A phenylalanine on a loop stands out in the binding site of this target, a GNAT family N-acetyltransferase from Bacillales. The binder was a three-helix miniprotein of 76 residues. All structures and outcomes here were computed, with each effect judged by comparing predicted interfaces, and nothing was measured.

Target sequence: MAILKIPTIPIKIAESIENLRSQGWQDEDFLNFSGYDEESPEARMLYHFFRNNRVIFAAAIINHYQVVDTP

Starting binder: MSREGREAMARQIFSELSANLRQAVREGDAETIETIQELGIVFYSAAVKSGDLFAQRLMREFLRNVERGLREVRAQ

Modelled complex:
Amino acid sequence: MAILKIPTIPIKIAESIENLRSQGWQDEDFLNFSGYDEESPEARMLYHFFRNNRVIFAAAIINHYQVVDTP
Amino acid sequence: MSREGREAMARQIFSELSANLRQAVREGDAETIETIQELGIVFYSAAVKSGDLFAQRLMREFLRNVERGLREVRAQ
């Protein structure tokens, strides 16, 4: 229940989100469940995470998130 | 992604959001419903931006369900 308010995501996912935001990605670009236009390794990794963690990823994109303490 | 793949993803998101909405309504948790509403609005915006009419229809229905759920909880 509470994970929708402040989800926890892996550090590599968080870094990729930040990198793509710096390239001009908007929330709607991340949450495009029709697929990403970009074929970069980062975009592929992020889409794979999105497909397997749909609502958690969406919450991370639109809200604050915590990063997993590892490795 | 194929049309069938896009539709399956949209149905999965609709299903997951709906399950979360039903639970939040059962608990009378208006704050969580508001969070779910924000998620639905961004998914709807993403569907509009991508031109995905199937996803737009699903998310429009979901957002109507969210509004109904919020009214129910607040009327108590």

That phenylalanine, the target's Phe33, lay against the binder's Met9, Ala10 and Ile13 in helix 1, Phe43 in helix 2 and Ala55 in helix 3. Each variant was built on the running best, initially the starting binder, and compared with it.

Mutating methionine 9 to arginine put the first variant far behind in the prediction. The methionine had rested against the target's Phe33, Phe50, Arg51 and Arg54. No reliable pose emerged for the variant, plausibly because a positive charge suits neither a greasy pocket nor the arginines beside it.

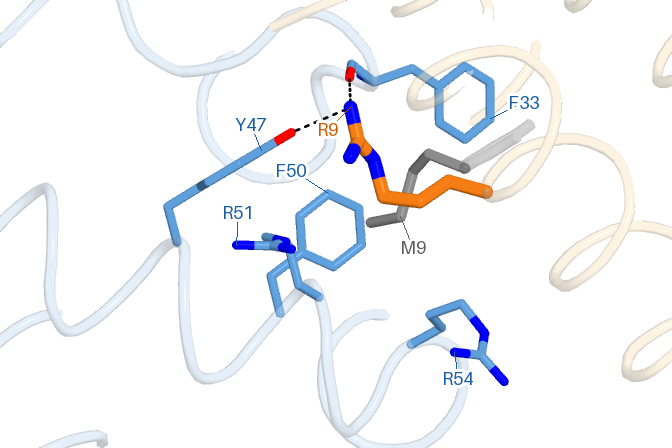
Methionine 9 (gray) to arginine (orange), with the target's Phe33, Phe50, Arg51 and Arg54 in blue. Throughout, dashed lines are the polar contacts of just the one model drawn; the text goes by what most predictions agree on, which may be fewer bonds.

Threonine 35 to alanine, in helix 2, left predicted affinity about the same. Threonine had touched the target's Leu4 and alanine made no lasting contact, suggesting that this interaction contributed little.

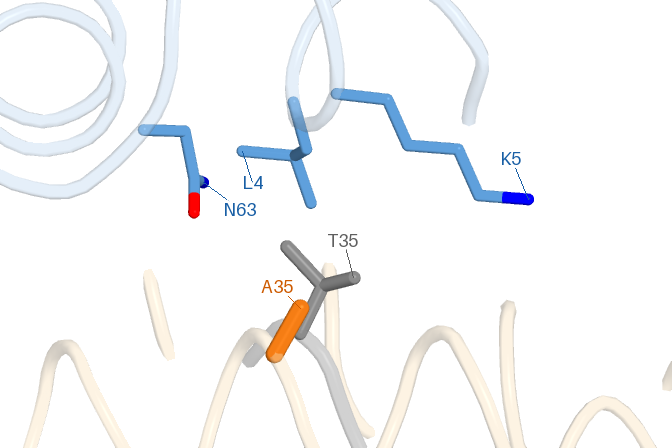
Threonine 35 to alanine, near the target's Leu4, Lys5 and Asn63.

Together, glutamate 16 to tryptophan, glutamate 38 to glutamine and valine 42 to lysine were computed to be highly unfavorable. The binder's Glu16 had formed a salt bridge with the target's Arg54, while Glu38 only grazed the surface and Val42 met the target's Asp27, Leu31 and Ile62. The variant could not be placed with confidence. Losing the bridge or forcing lysine against hydrophobic residues could each be responsible.

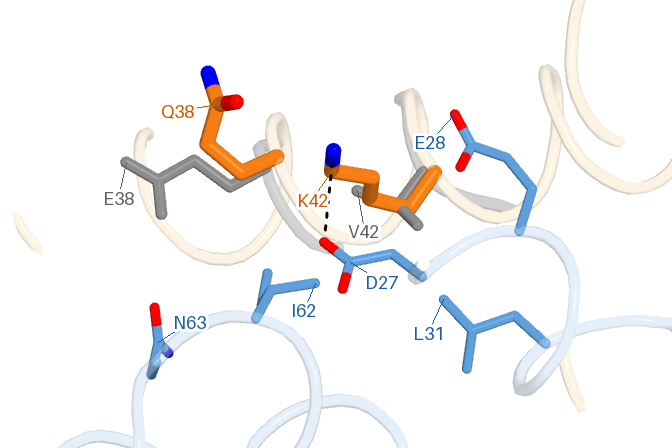
Valine 42 to lysine and glutamate 38 to glutamine, with the target's Asp27, Leu31, Ile62 and Asn63.

Alanine 75 to arginine was neutral in the prediction. This position lies at the end of helix 3, where neither side chain engaged the target.

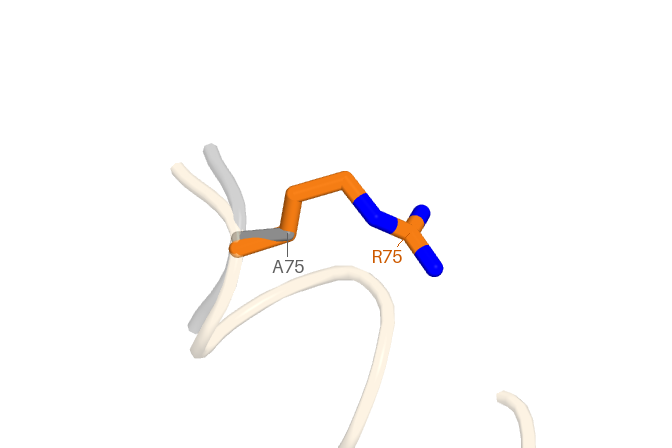
Alanine 75 to arginine, with no target residue near enough to draw.

With leucine 39 to isoleucine, predicted affinity increased. Both side chains reached from helix 2 to the target's Ala58, Ala59 and Ile62. Elsewhere, the binder's Val42 gained contact with the target's Glu28, and its Thr35 left the target's Leu4. Branching nearer the backbone may fit this hydrophobic patch better, though the contacts offer no clear explanation. This variant became the running best.

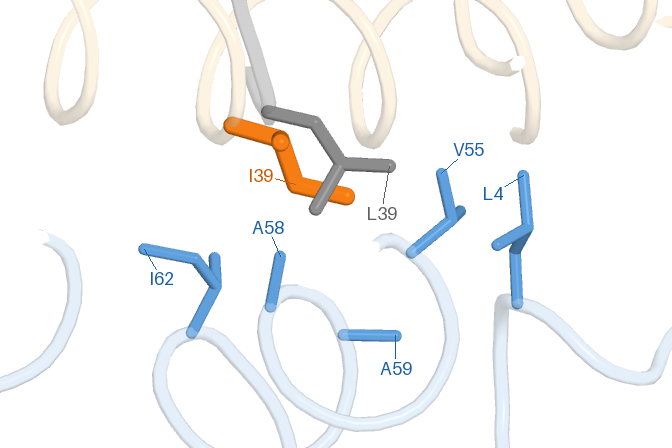
Leucine 39 to isoleucine, facing the target's Ala58, Ala59 and Ile62.

Serine 45 to arginine, also in helix 2, came out level in the prediction. Either residue leaned on the target's Glu28, and no salt bridge appeared despite the opposite charges. The running best was unchanged.

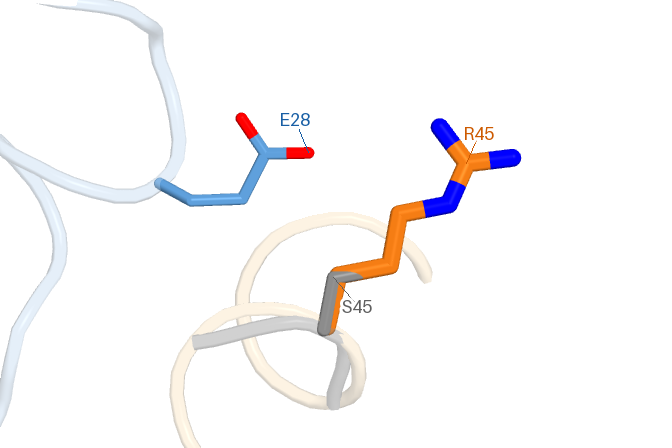
Serine 45 to arginine, beside the target's Glu28.

A variant combining glutamine 12 to leucine, valine 42 to glycine and serine 45 to arginine came out ahead in the prediction. Leu12 gave up a hydrogen bond to the target's Arg54 but still lay against it. Gly42 only brushed the target's Leu31 and Ile62, shedding valine's contacts with Asp27 and Glu28, while Arg45 stayed on that glutamate. The binder's Thr32, Thr35 and Ala46 picked up the target's Met1, Leu4 and Leu31, respectively. Less bulk may have let helix 2 settle closer, but no single mutation can be credited. All three were carried forward.

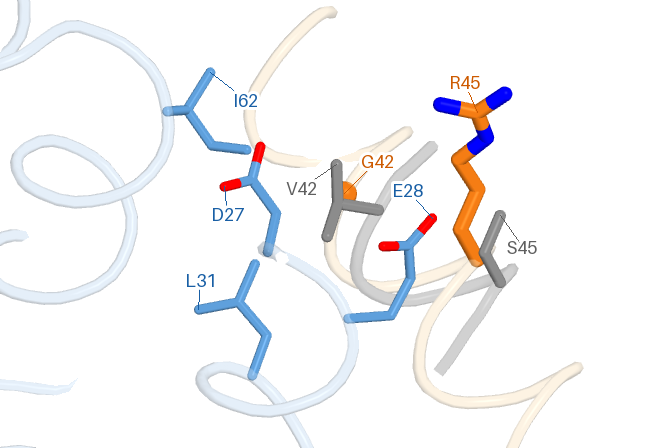
Valine 42 to glycine and serine 45 to arginine, with the target's Asp27, Glu28, Leu31 and Ile62.

Changing lysine 49 to tyrosine decreased predicted affinity. The lysine, in helix 2, had paired with the target's Asp29, whereas tyrosine rested on neighboring Glu28. The binder's Ile36 and Ala46 also lost contact with the target's Leu4 and Glu28. A neutral ring was probably a poor substitute for a salt bridge on this acidic stretch.

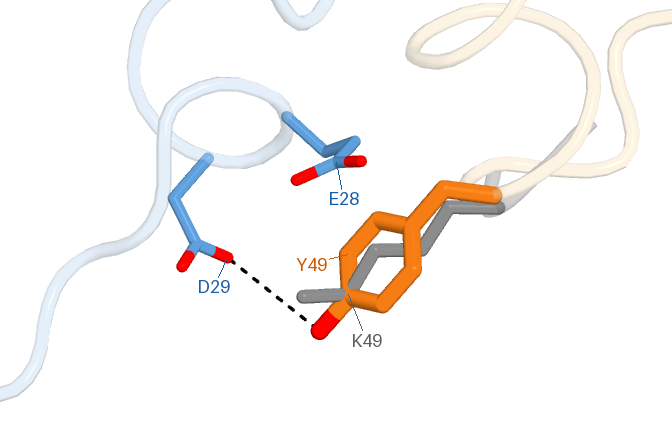
Lysine 49 to tyrosine, near the target's Glu28 and Asp29.

Glutamate 38 to arginine was computed to be favorable. Glutamate had merely skimmed the target's Ile62, but arginine reached from helix 2 to form a hydrogen bond with the target's Asn63. Its length and hydrogen-donating tip probably suit that loop residue, and it joined the running best.

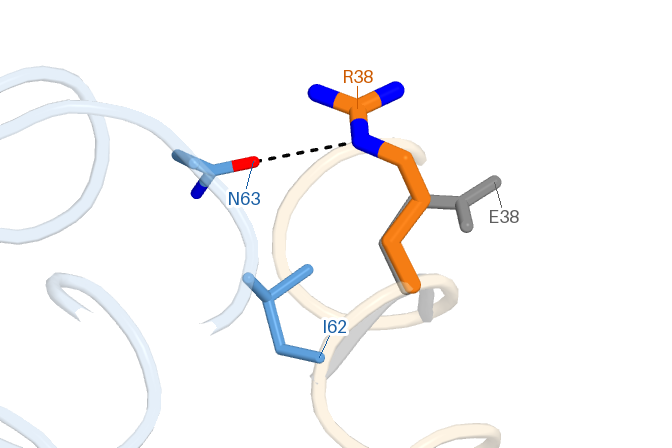
Glutamate 38 to arginine, with the target's Ile62 and Asn63.

When arginine 6 to methionine, glutamate 31 to asparagine and alanine 46 to glutamine were combined, predicted affinity decreased sharply. Met6 kept contact with the target's Ser34, but Asn31 forfeited a salt bridge to the target's Lys5. Gln46 added a hydrogen bond to the target's Asn32, while the binder's loop residue Asp52 lost its own to the target's Ser34. The missing charge pair or added bulk at position 46 may have outweighed the new bond.

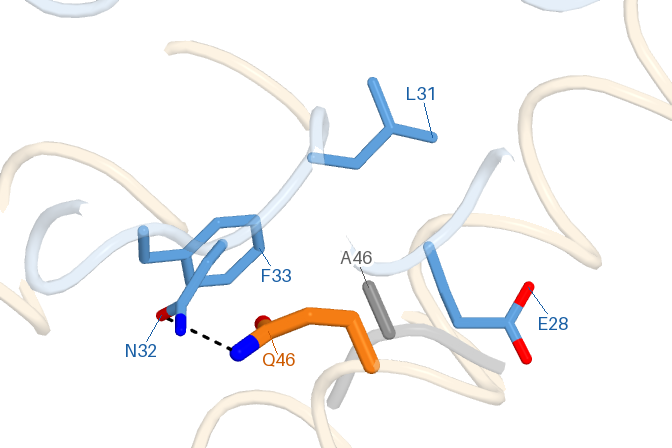
Alanine 46 to glutamine, among the target's Glu28, Leu31, Asn32 and Phe33.

Glutamate 16 to proline fell far behind in the prediction. Proline touched the target's Val55 instead of bridging to Arg54, and the binder's Met9 slipped off the target's Phe50 and Arg54. Lacking a backbone amide hydrogen, proline probably distorted helix 1 as well as removing the charge.

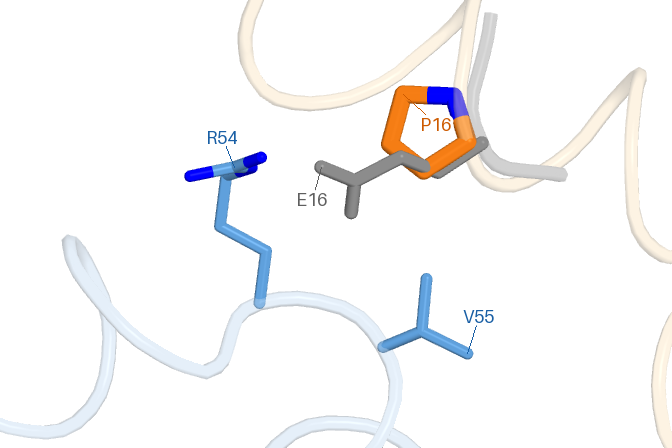
Glutamate 16 to proline, beside the target's Arg54 and Val55.

The combination of leucine 12 to phenylalanine, threonine 32 to arginine and phenylalanine 43 to asparagine was computed to be very unfavorable. Leu12 and Thr32 had touched the target's Arg54 and Met1, and Phe43 had nestled among the target's Leu31, Phe33, Phe50 and Ala58. No dependable pose was found. A small polar residue in that hydrophobic pocket is a likely culprit, although it was not tested alone.

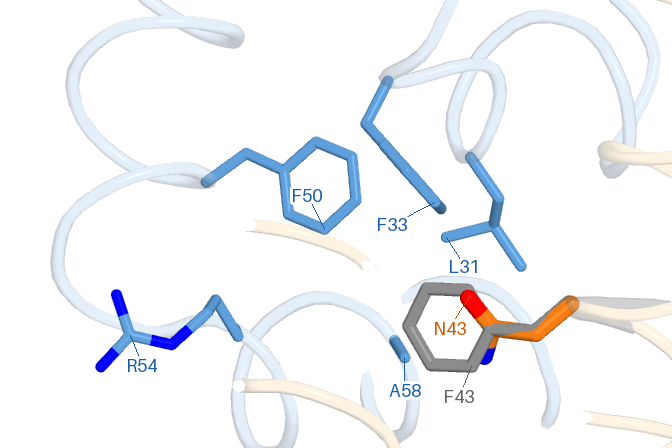
Phenylalanine 43 to asparagine, laid onto the earlier design's pose, with the target's Leu31, Phe33, Phe50 and Ala58.

Arginine 38 to tyrosine came out behind in the prediction. Tyrosine hardly reached the target's Ile62 and did not keep the hydrogen bond to Asn63, supporting the idea that this bond helped. The binder's Asp52 also let go of the target's Ser34.

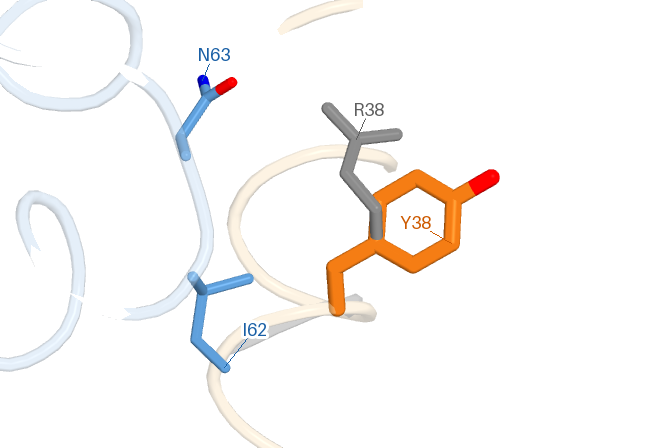
Arginine 38 to tyrosine, near the target's Ile62 and Asn63.

Mutating arginine 38 to lysine, phenylalanine 43 to isoleucine and arginine 45 to phenylalanine decreased predicted affinity. Lys38 made no hydrogen bond to the target's Asn63. Ile43 retained the target's Phe33 and Ala58 but missed Leu31 and Phe50, and Phe45 found no consistent partner. Both the lost bond and a less completely filled pocket may have contributed.

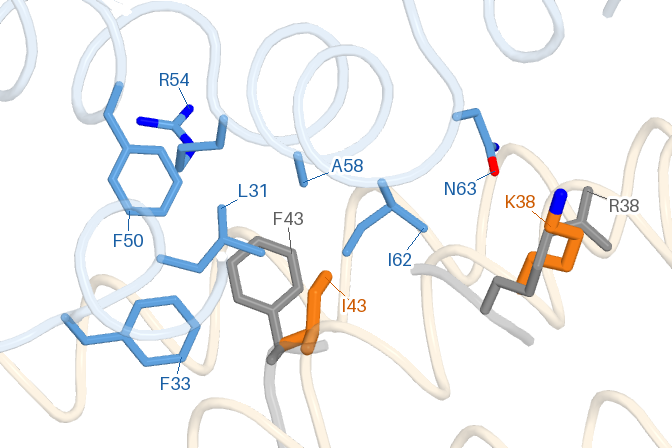
Phenylalanine 43 to isoleucine and arginine 38 to lysine, with the target's Leu31, Phe33, Phe50, Ala58 and Asn63.

Methionine 9 to phenylalanine made no appreciable difference to predicted affinity. The ring met the same target residues, Phe33, Phe50, Arg51 and Arg54, so the pocket appears to accept either large hydrophobic side chain. Methionine stayed in the running best.

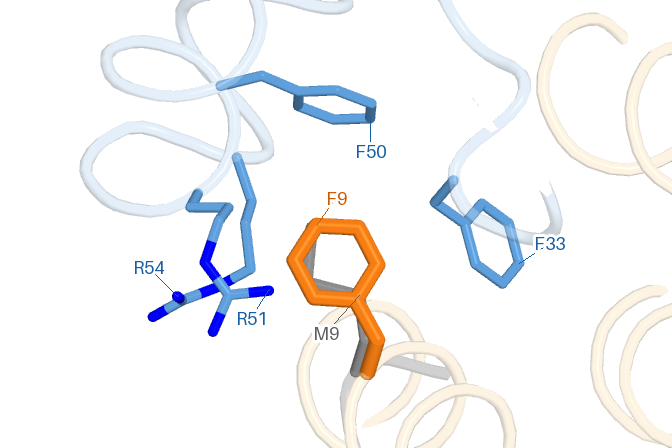
Methionine 9 to phenylalanine, among the target's Phe33, Phe50, Arg51 and Arg54.

Glycine 42 to isoleucine was computed to be strongly unfavorable. Isoleucine pressed against the target's Asp27, Glu28, Leu31 and Ile62, where glycine had made little contact, yet the binder's Ala46 and Asp52 lost the target's Leu31 and Ser34. Although other contacts formed, the bulk may have wedged helix 2 out of position.

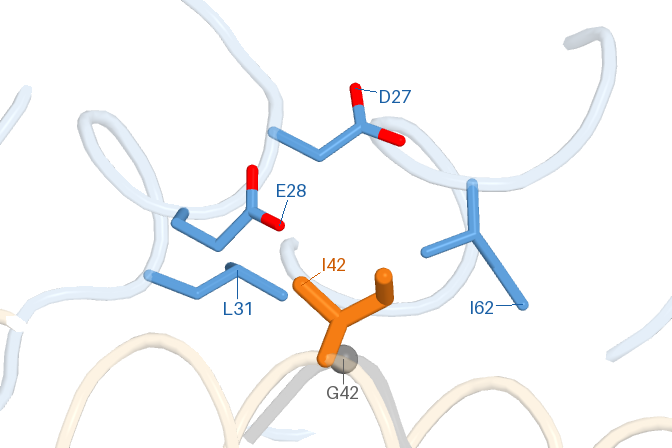
Glycine 42 to isoleucine, facing the target's Asp27, Glu28, Leu31 and Ile62.

The best design overall came out far ahead of the start in the prediction. It carried glutamine 12 to leucine, glutamate 38 to arginine, leucine 39 to isoleucine, valine 42 to glycine and serine 45 to arginine.

Final binder: MSREGREAMARLIFSELSANLRQAVREGDAETIETIQRIGIGFYRAAVKSGDLFAQRLMREFLRNVERGLREVRAQ

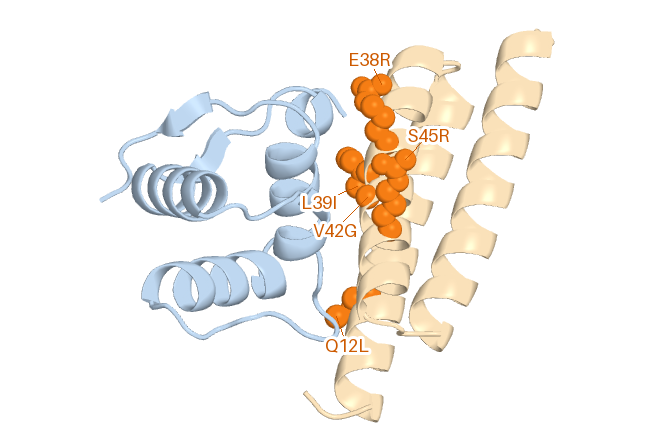
The final complex, with the target in pale blue, the binder in pale orange and side chains that differ from the start as orange spheres.

For this target, the predictions favor large hydrophobic side chains around its Phe33 and Phe50: methionine or phenylalanine at binder position 9 and, judging from combined mutations, phenylalanine at 43. Along helix 2, they prefer isoleucine to leucine at 39 and glycine to isoleucine at 42. Around this core, they favor Arg38 for the target's Asn63, Lys49 for its Asp29, and probably Glu16 and Glu31 for its Arg54 and Lys5. Binder positions 35, 45 and 75 tolerated the single mutations tried. The predictions argue against a positive charge at 9, proline at 16, bulk at 42 and giving up the surrounding salt bridges.